Shaping a minibinder against a bacterial SH3 domain-containing protein

A phenylalanine sat in a loop of the target, a bacterial SH3 domain-containing protein, offering its greasy ring to a 64-residue, three-helix minibinder. All structures and outcomes here were computational predictions, untested by experiment.

Target: VLGDSPQAAKKAIQEKARTAAGSPLLLVEYRYVTAKVLIVRQNPKALSPELGRLSFGKAVKLLKKENDFALVLWTDSESGAEIQGWVFARHLGKFN

Starting binder: MKLSKEEYEFYRKEFIKDFEKALKKKGKDLSPKERKEAIKNAEEFFDNGVKKLGAAFVFAINFN

Folding the sequences together gives this model.
Amino acid sequence: VLGDSPQAAKKAIQEKARTAAGSPLLLVEYRYVTAKVLIVRQNPKALSPELGRLSFGKAVKLLKKENDFALVLWTDSESGAEIQGWVFARHLGKFN
Amino acid sequence: MKLSKEEYEFYRKEFIKDFEKALKKKGKDLSPKERKEAIKNAEEFFDNGVKKLGAAFVFAINFN
Repeated sequence: VLGDSPQAAKKAIQEKARTAAGSPLLLVEYRYVTAKVLIVRQNPKALSPELGRLSFGKAVKLLKKENDFALVLWTDSESGAEIQGWVFARHLGKFN
Repeated sequence: MKLSKEEYEFYRKEFIKDFEKALKKKGKDLSPKERKEAIKNAEEFFDNGVKKLGAAFVFAINFN
């Protein structure tokens, strides 16, 4: 029959789609901001110069963790530039 | 594979519903304006994810 209907994909295909698509690896790398304001810093130190701020719900790519800090990457929506910097790791949530 | 309009709307609503649970637990101190922005951020991530990865994005966020 159609095989790939939306309802079938939700139930019957989901395990196969996860394995075949490789998508889990891409989302494992992503987090979202869980603080009202998350300060992005130049170095993984609490007093390091501020590079910018992220609001709750903003998605970032997790590149590396070092102690209490995480190096994250995101695309600035206005300029299109990829920006990276250090944030407090406890304010990053996993998608699930 | 591509999502129909109905599938897109269904999974988008489910994603935002789950995000709202997290927002309720972790964003209690946000103003109404800040809550709107948080939801907008989540919507943008979902929409951009589907643009880049199609249905694979939806499966990854719902079935990973």

That phenylalanine was the target's Phe56, surrounded by the binder's first two helices and the loop between them. Each mutant carried one or two swaps in the binder and was compared with the baseline, the best design up to that point.

In the Leu30Asn mutant, predicted recognition of the target was far poorer than in the baseline. The loop leucine had rested against target Lys36 and Phe56, and with asparagine no reliable complex emerged. A polar amide was probably a poor cover for that ring.

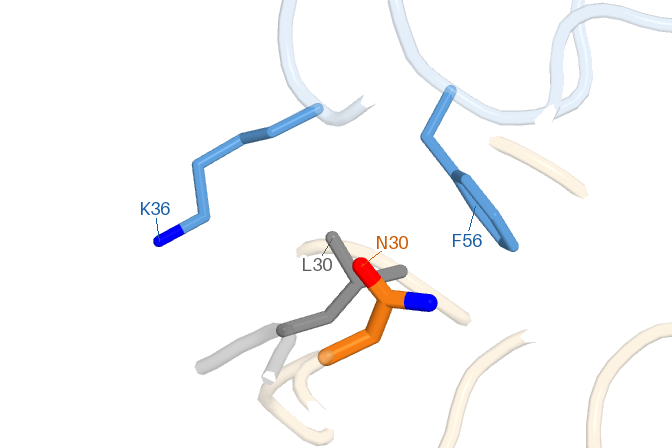
Leu30Asn beside target Lys36 and Phe56, with the old side chain gray, the new one orange and target residues blue. The close-ups each come from a single predicted structure, whose polar contacts are dashed; the text goes by what most predictions agree on, which may be fewer bonds.

The model suggested that Ala22Val with Lys26Tyr, both in helix 1, left affinity higher than before. Valine kept alanine's contact with target Tyr32 and also reached Phe56, while tyrosine, like lysine, lay against target Thr34 and Phe56. Extra nonpolar surface plausibly helped, though the binder also shifted and neither swap was tested alone. Both entered the baseline.

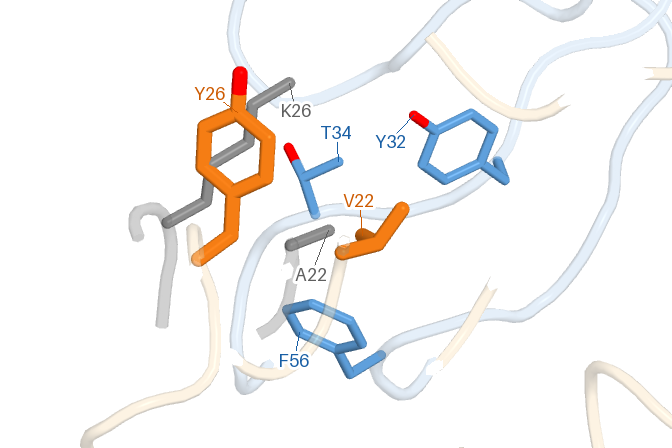
Lys26Tyr and Ala22Val with target Tyr32, Thr34 and Phe56.

The predicted grip of the Phe59Tyr mutant loosened greatly. This helix 3 ring moved from target Ala17 to Ile13, and the repositioned binder lost contacts with target Ser55, Leu27 and Phe95, though its Phe15 picked up the last. The rearrangement may have mattered more than the hydroxyl itself. The baseline stood.

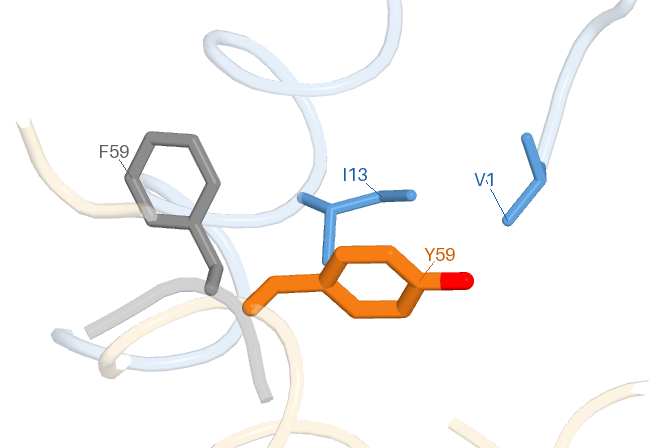
Phe59Tyr near target Val1 and Ile13, with the old binder laid onto the new pose.

Ala42Gln, in helix 2, was a computed improvement on the baseline. Alanine had only grazed target Gly57, whereas glutamine hydrogen-bonded to its backbone and leaned on target Phe95. The longer side chain apparently bridged a gap, bringing its amide to a backbone left accessible by glycine's lack of a side chain. The swap was carried forward.

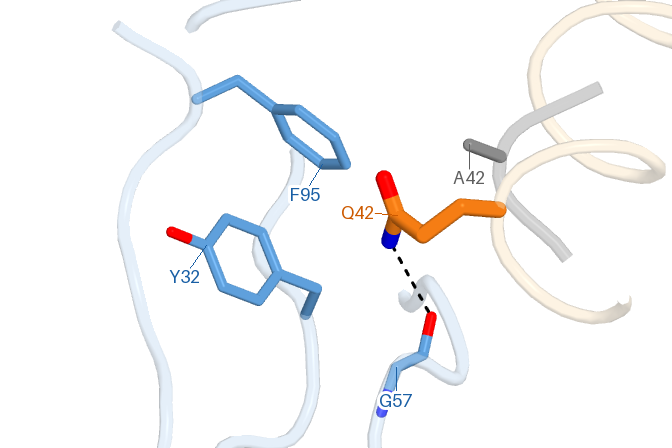
Ala42Gln with target Tyr32, Gly57 and Phe95.

With Gly27Leu and Phe45Gln, predicted recognition fell far below the baseline's, and no dependable binding arrangement was found. The loop glycine had just brushed target Phe56, while the helix 2 phenylalanine had nestled among target Leu27, Tyr30, Ala59 and Phe95. Losing that ring or restricting the loop could each have been responsible. Both swaps were dropped.

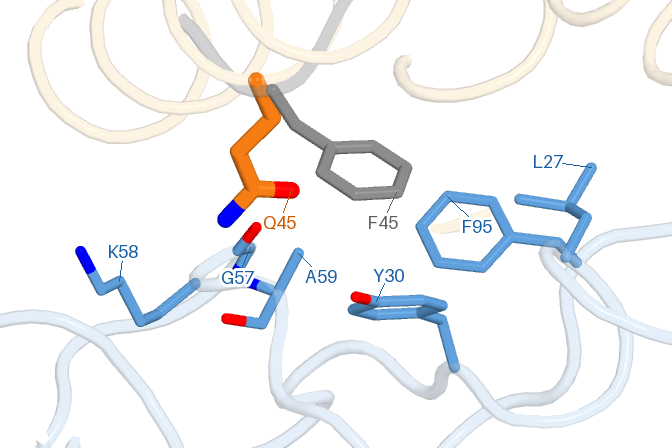
Phe45Gln, laid onto the earlier design's pose, with target Leu27, Tyr30, Gly57, Lys58, Ala59 and Phe95.

The model put affinity far lower after Asp29Gln and Phe45Tyr. Loop position 29 stayed at the fringe of target Lys36. Tyrosine retained target Tyr30, Ala59 and Phe95 but lost Leu27. A hydroxyl may have been unwelcome in this nonpolar patch, although removing the aspartate's charge near a lysine could also have hurt. Neither was kept.

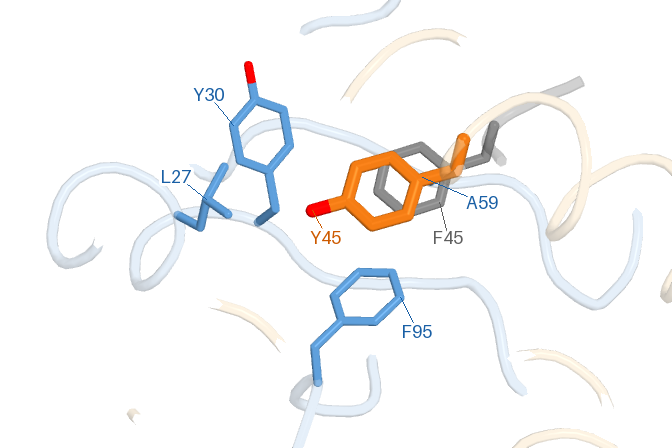
Phe45Tyr with target Leu27, Tyr30, Ala59 and Phe95.

The modelled grip of the mutant carrying Glu34Tyr and Leu53Trp, both in helix 2, neither tightened nor loosened appreciably. Tyrosine still touched target Lys36 but gave up glutamate's salt bridge, and tryptophan took over leucine's contact with target Leu26. The salt bridge seemed dispensable, unless the swaps offset each other. The baseline remained.

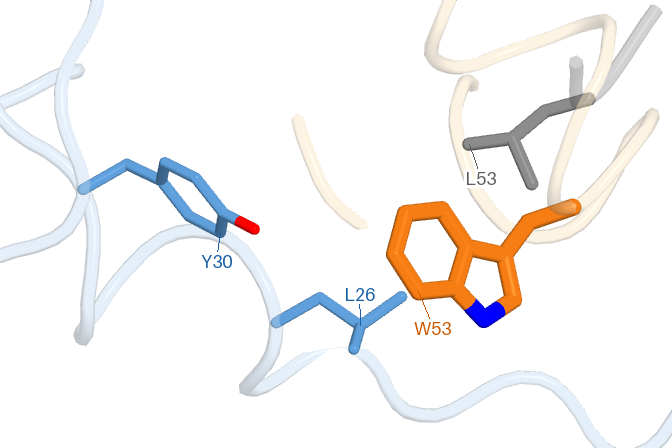
Leu53Trp with target Leu26 and Tyr30.

Val22Asp with Glu34Arg was a large predicted regression. Aspartate gained a hydrogen bond to target Tyr32 but lost valine's contact with Phe56, and arginine replaced the salt bridge to target Lys36 with a pairing of like charges. Since the bridge had already been lost without evident cost, a charge beside the aromatic rings or repulsion from the lysine seemed likelier causes. Both swaps were discarded.

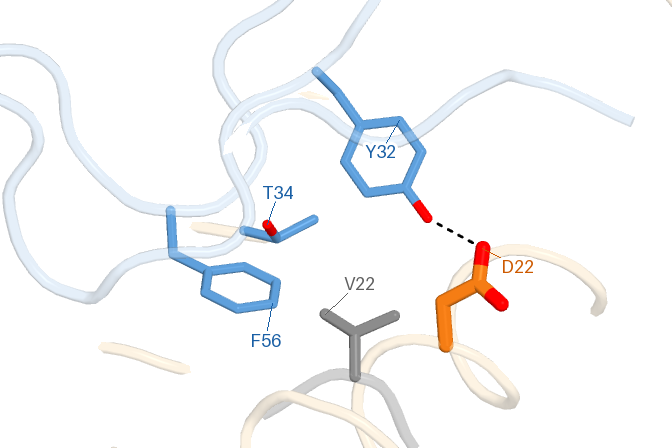
Val22Asp with target Tyr32, Thr34 and Phe56.

In the mutant combining Phe45Met and Phe57Met, computed recognition was much poorer than in the baseline. Met45 held target Leu27, Ala59 and Phe95 but lost Tyr30, while Met57, in helix 3, reached target Leu27 where phenylalanine had made no lasting contact. Neither was retained. The three replacements of Phe45 together suggested a preference for a plain aromatic ring, though each had come with a second swap.

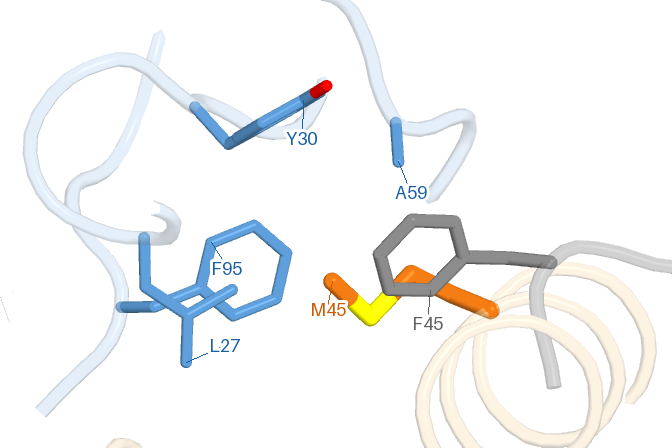
Phe45Met with target Leu27, Tyr30, Ala59 and Phe95.

The model suggested that Phe59Tyr, now on a baseline containing Gln42, left affinity about where it was. Tyrosine kept target Ala17, added Ala20 and Lys16, and hydrogen-bonded to that lysine. These contacts brought no evident gain, so the swap was not adopted. The contrast with its earlier showing suggested that its effect depended on the rest of the binder.

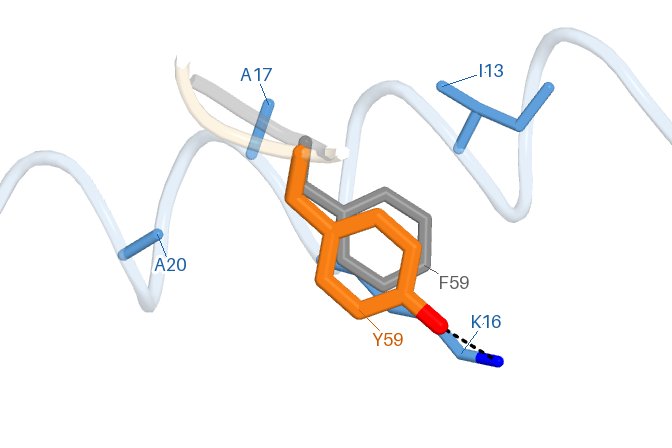
Phe59Tyr with target Ile13, Lys16, Ala17 and Ala20, the old binder laid onto the new pose.

The predicted grip of the Leu53Pro mutant was essentially unchanged. Proline, which tends to disrupt helices, lost leucine's contact with target Leu26. The binder shifted, and its Leu3 found target Ile13 and Lys16 while its Phe10 found target Pro6, perhaps in compensation. Leucine stayed in the baseline.

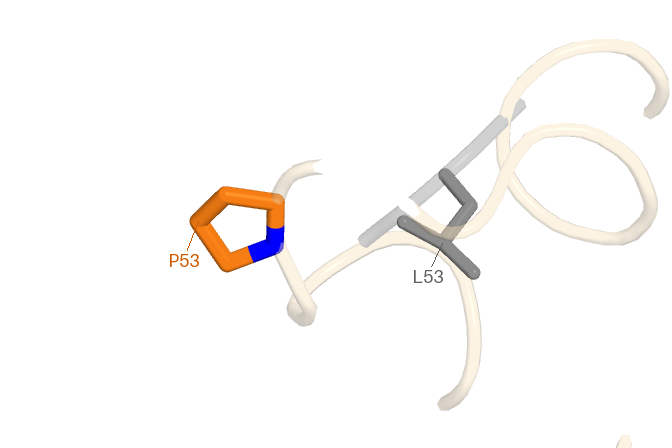
Leu53Pro, with the old binder laid onto the new pose and no target residue close enough to draw.

Leu23Asp with Leu53Asn marked a steep computed decline from the baseline. In helix 1, aspartate only skimmed the target Phe56 that leucine had covered, and position 53 moved from target Leu26 to Leu25. As the binder shifted, its Asn41 lost a hydrogen bond to the backbone of target Phe56. Position 53 had tolerated very different residues, making the charge at 23 the stronger suspect. The pair was rejected.

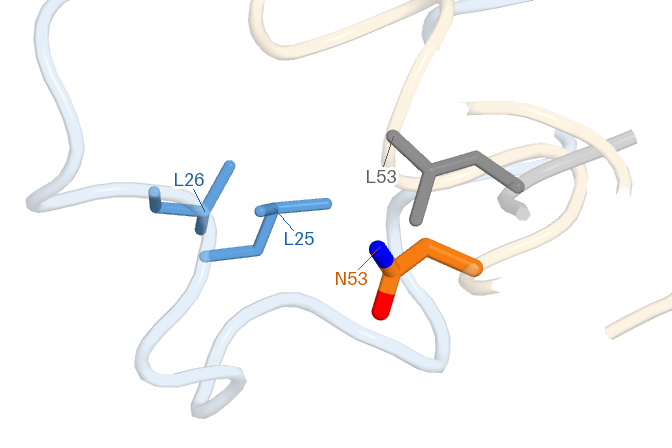
Leu53Asn with target Leu25 and Leu26.

In the mutant with Phe15Leu and Asn62Leu, predicted recognition improved over the baseline. Leu15, in helix 1, preserved the contact with target Phe95. Leu62, in helix 3, lightly met target Asn96, where asparagine had had no stable partner. Elsewhere, binder Glu7 reached target Leu2, and binder Ile61 moved from target Leu27 to Phe95. These small adjustments did not clearly explain the gain or single out either swap. Both joined the baseline.

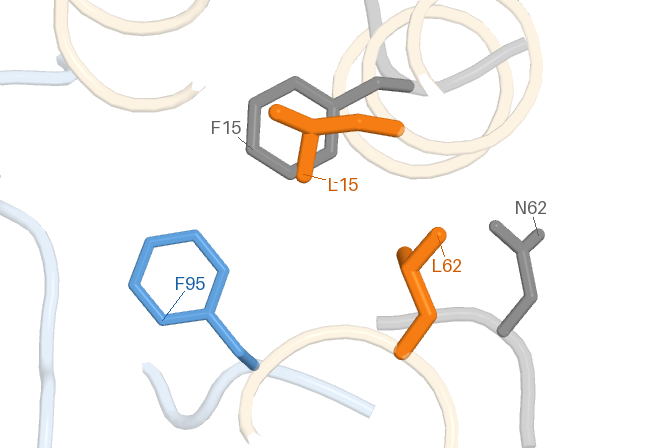
Phe15Leu and Asn62Leu with target Phe95.

The model suggested that Leu15Lys with Ile61Tyr lowered affinity. Lysine lost leucine's hold on target Phe95, while tyrosine, in helix 3, kept isoleucine's contact with that ring and added target Leu27. Other binder residues also reached Leu27, so losing nonpolar cover at position 15 may have outweighed those gains. The baseline held.

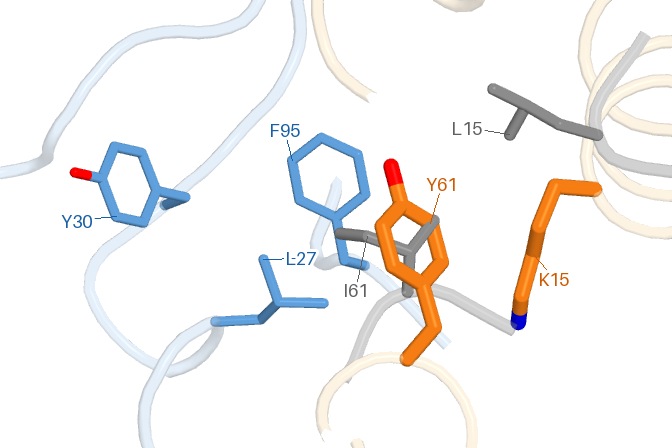
Ile61Tyr and Leu15Lys with target Leu27, Tyr30 and Phe95.

The expected grip of the Ala56Val mutant stayed about the same. This helix 3 alanine had hardly reached target Ala17 and Leu26, whereas valine settled against target Leu25 and Leu26. Binder Glu7 meanwhile lost target Leu2, possibly cancelling any benefit. Alanine was retained.

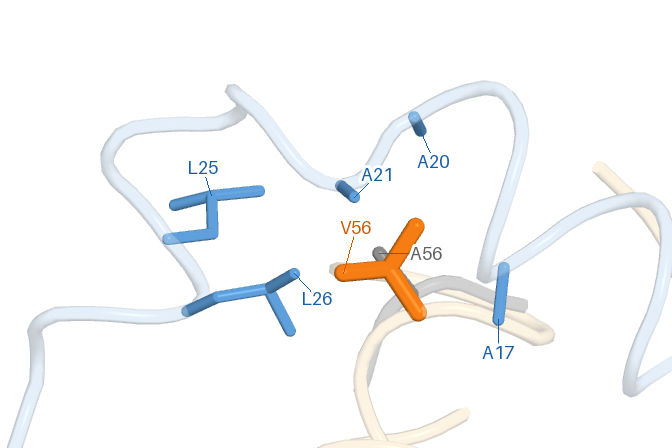
Ala56Val with target Ala17, Ala20, Ala21, Leu25 and Leu26.

Tyr11Phe, in helix 1, brought no appreciable predicted change from the baseline. Removing the hydroxyl cost a hydrogen bond to the backbone of target Ala9, but the ring kept target Ile13 and lay against Leu2 and Ala9. Nonpolar contact apparently made up for the bond. The swap was not taken up.

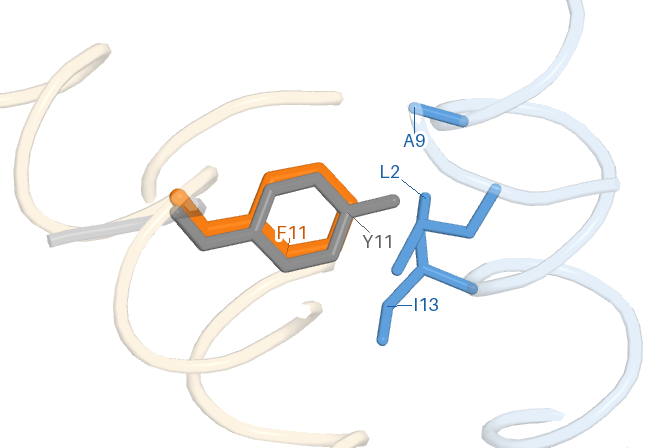
Tyr11Phe with target Leu2, Ala9 and Ile13.

The best design overall carried Phe15Leu, Ala22Val, Lys26Tyr, Ala42Gln and Asn62Leu. It was predicted to bind far better than the starting design, with a confidently modelled interface.

Final binder: MKLSKEEYEFYRKELIKDFEKVLKKYGKDLSPKERKEAIKNQEEFFDNGVKKLGAAFVFAILFN

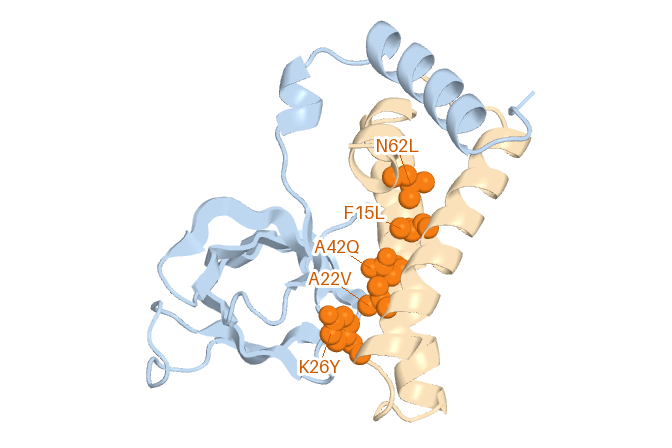
The whole final complex, with the target pale blue, the binder pale orange and side chains that differ from the start as orange spheres.

The predictions favored a binder that enclosed target Phe56 and neighboring Tyr32 with nonpolar or aromatic side chains, supplied by Phe19, Val22, Leu23, Tyr26, Leu30 and Ala38. They favored a second nonpolar cluster around target Phe95, with phenylalanine at binder position 45 supported by Leu15 and Ile61. Between these patches, the binder's Asn41 and Gln42 provided amides for hydrogen bonds to target Ser55 and the backbone of Phe56 and Gly57.

Binder positions 11, 53 and 56 appeared more forgiving, and added contacts there or at 59 brought no predicted gain. The predictions argued against asparagine at binder position 30 and, less directly because the swaps were paired, against charges at 15, 22 or 23, arginine at 34 facing target Lys36, and replacing the plain ring at 45.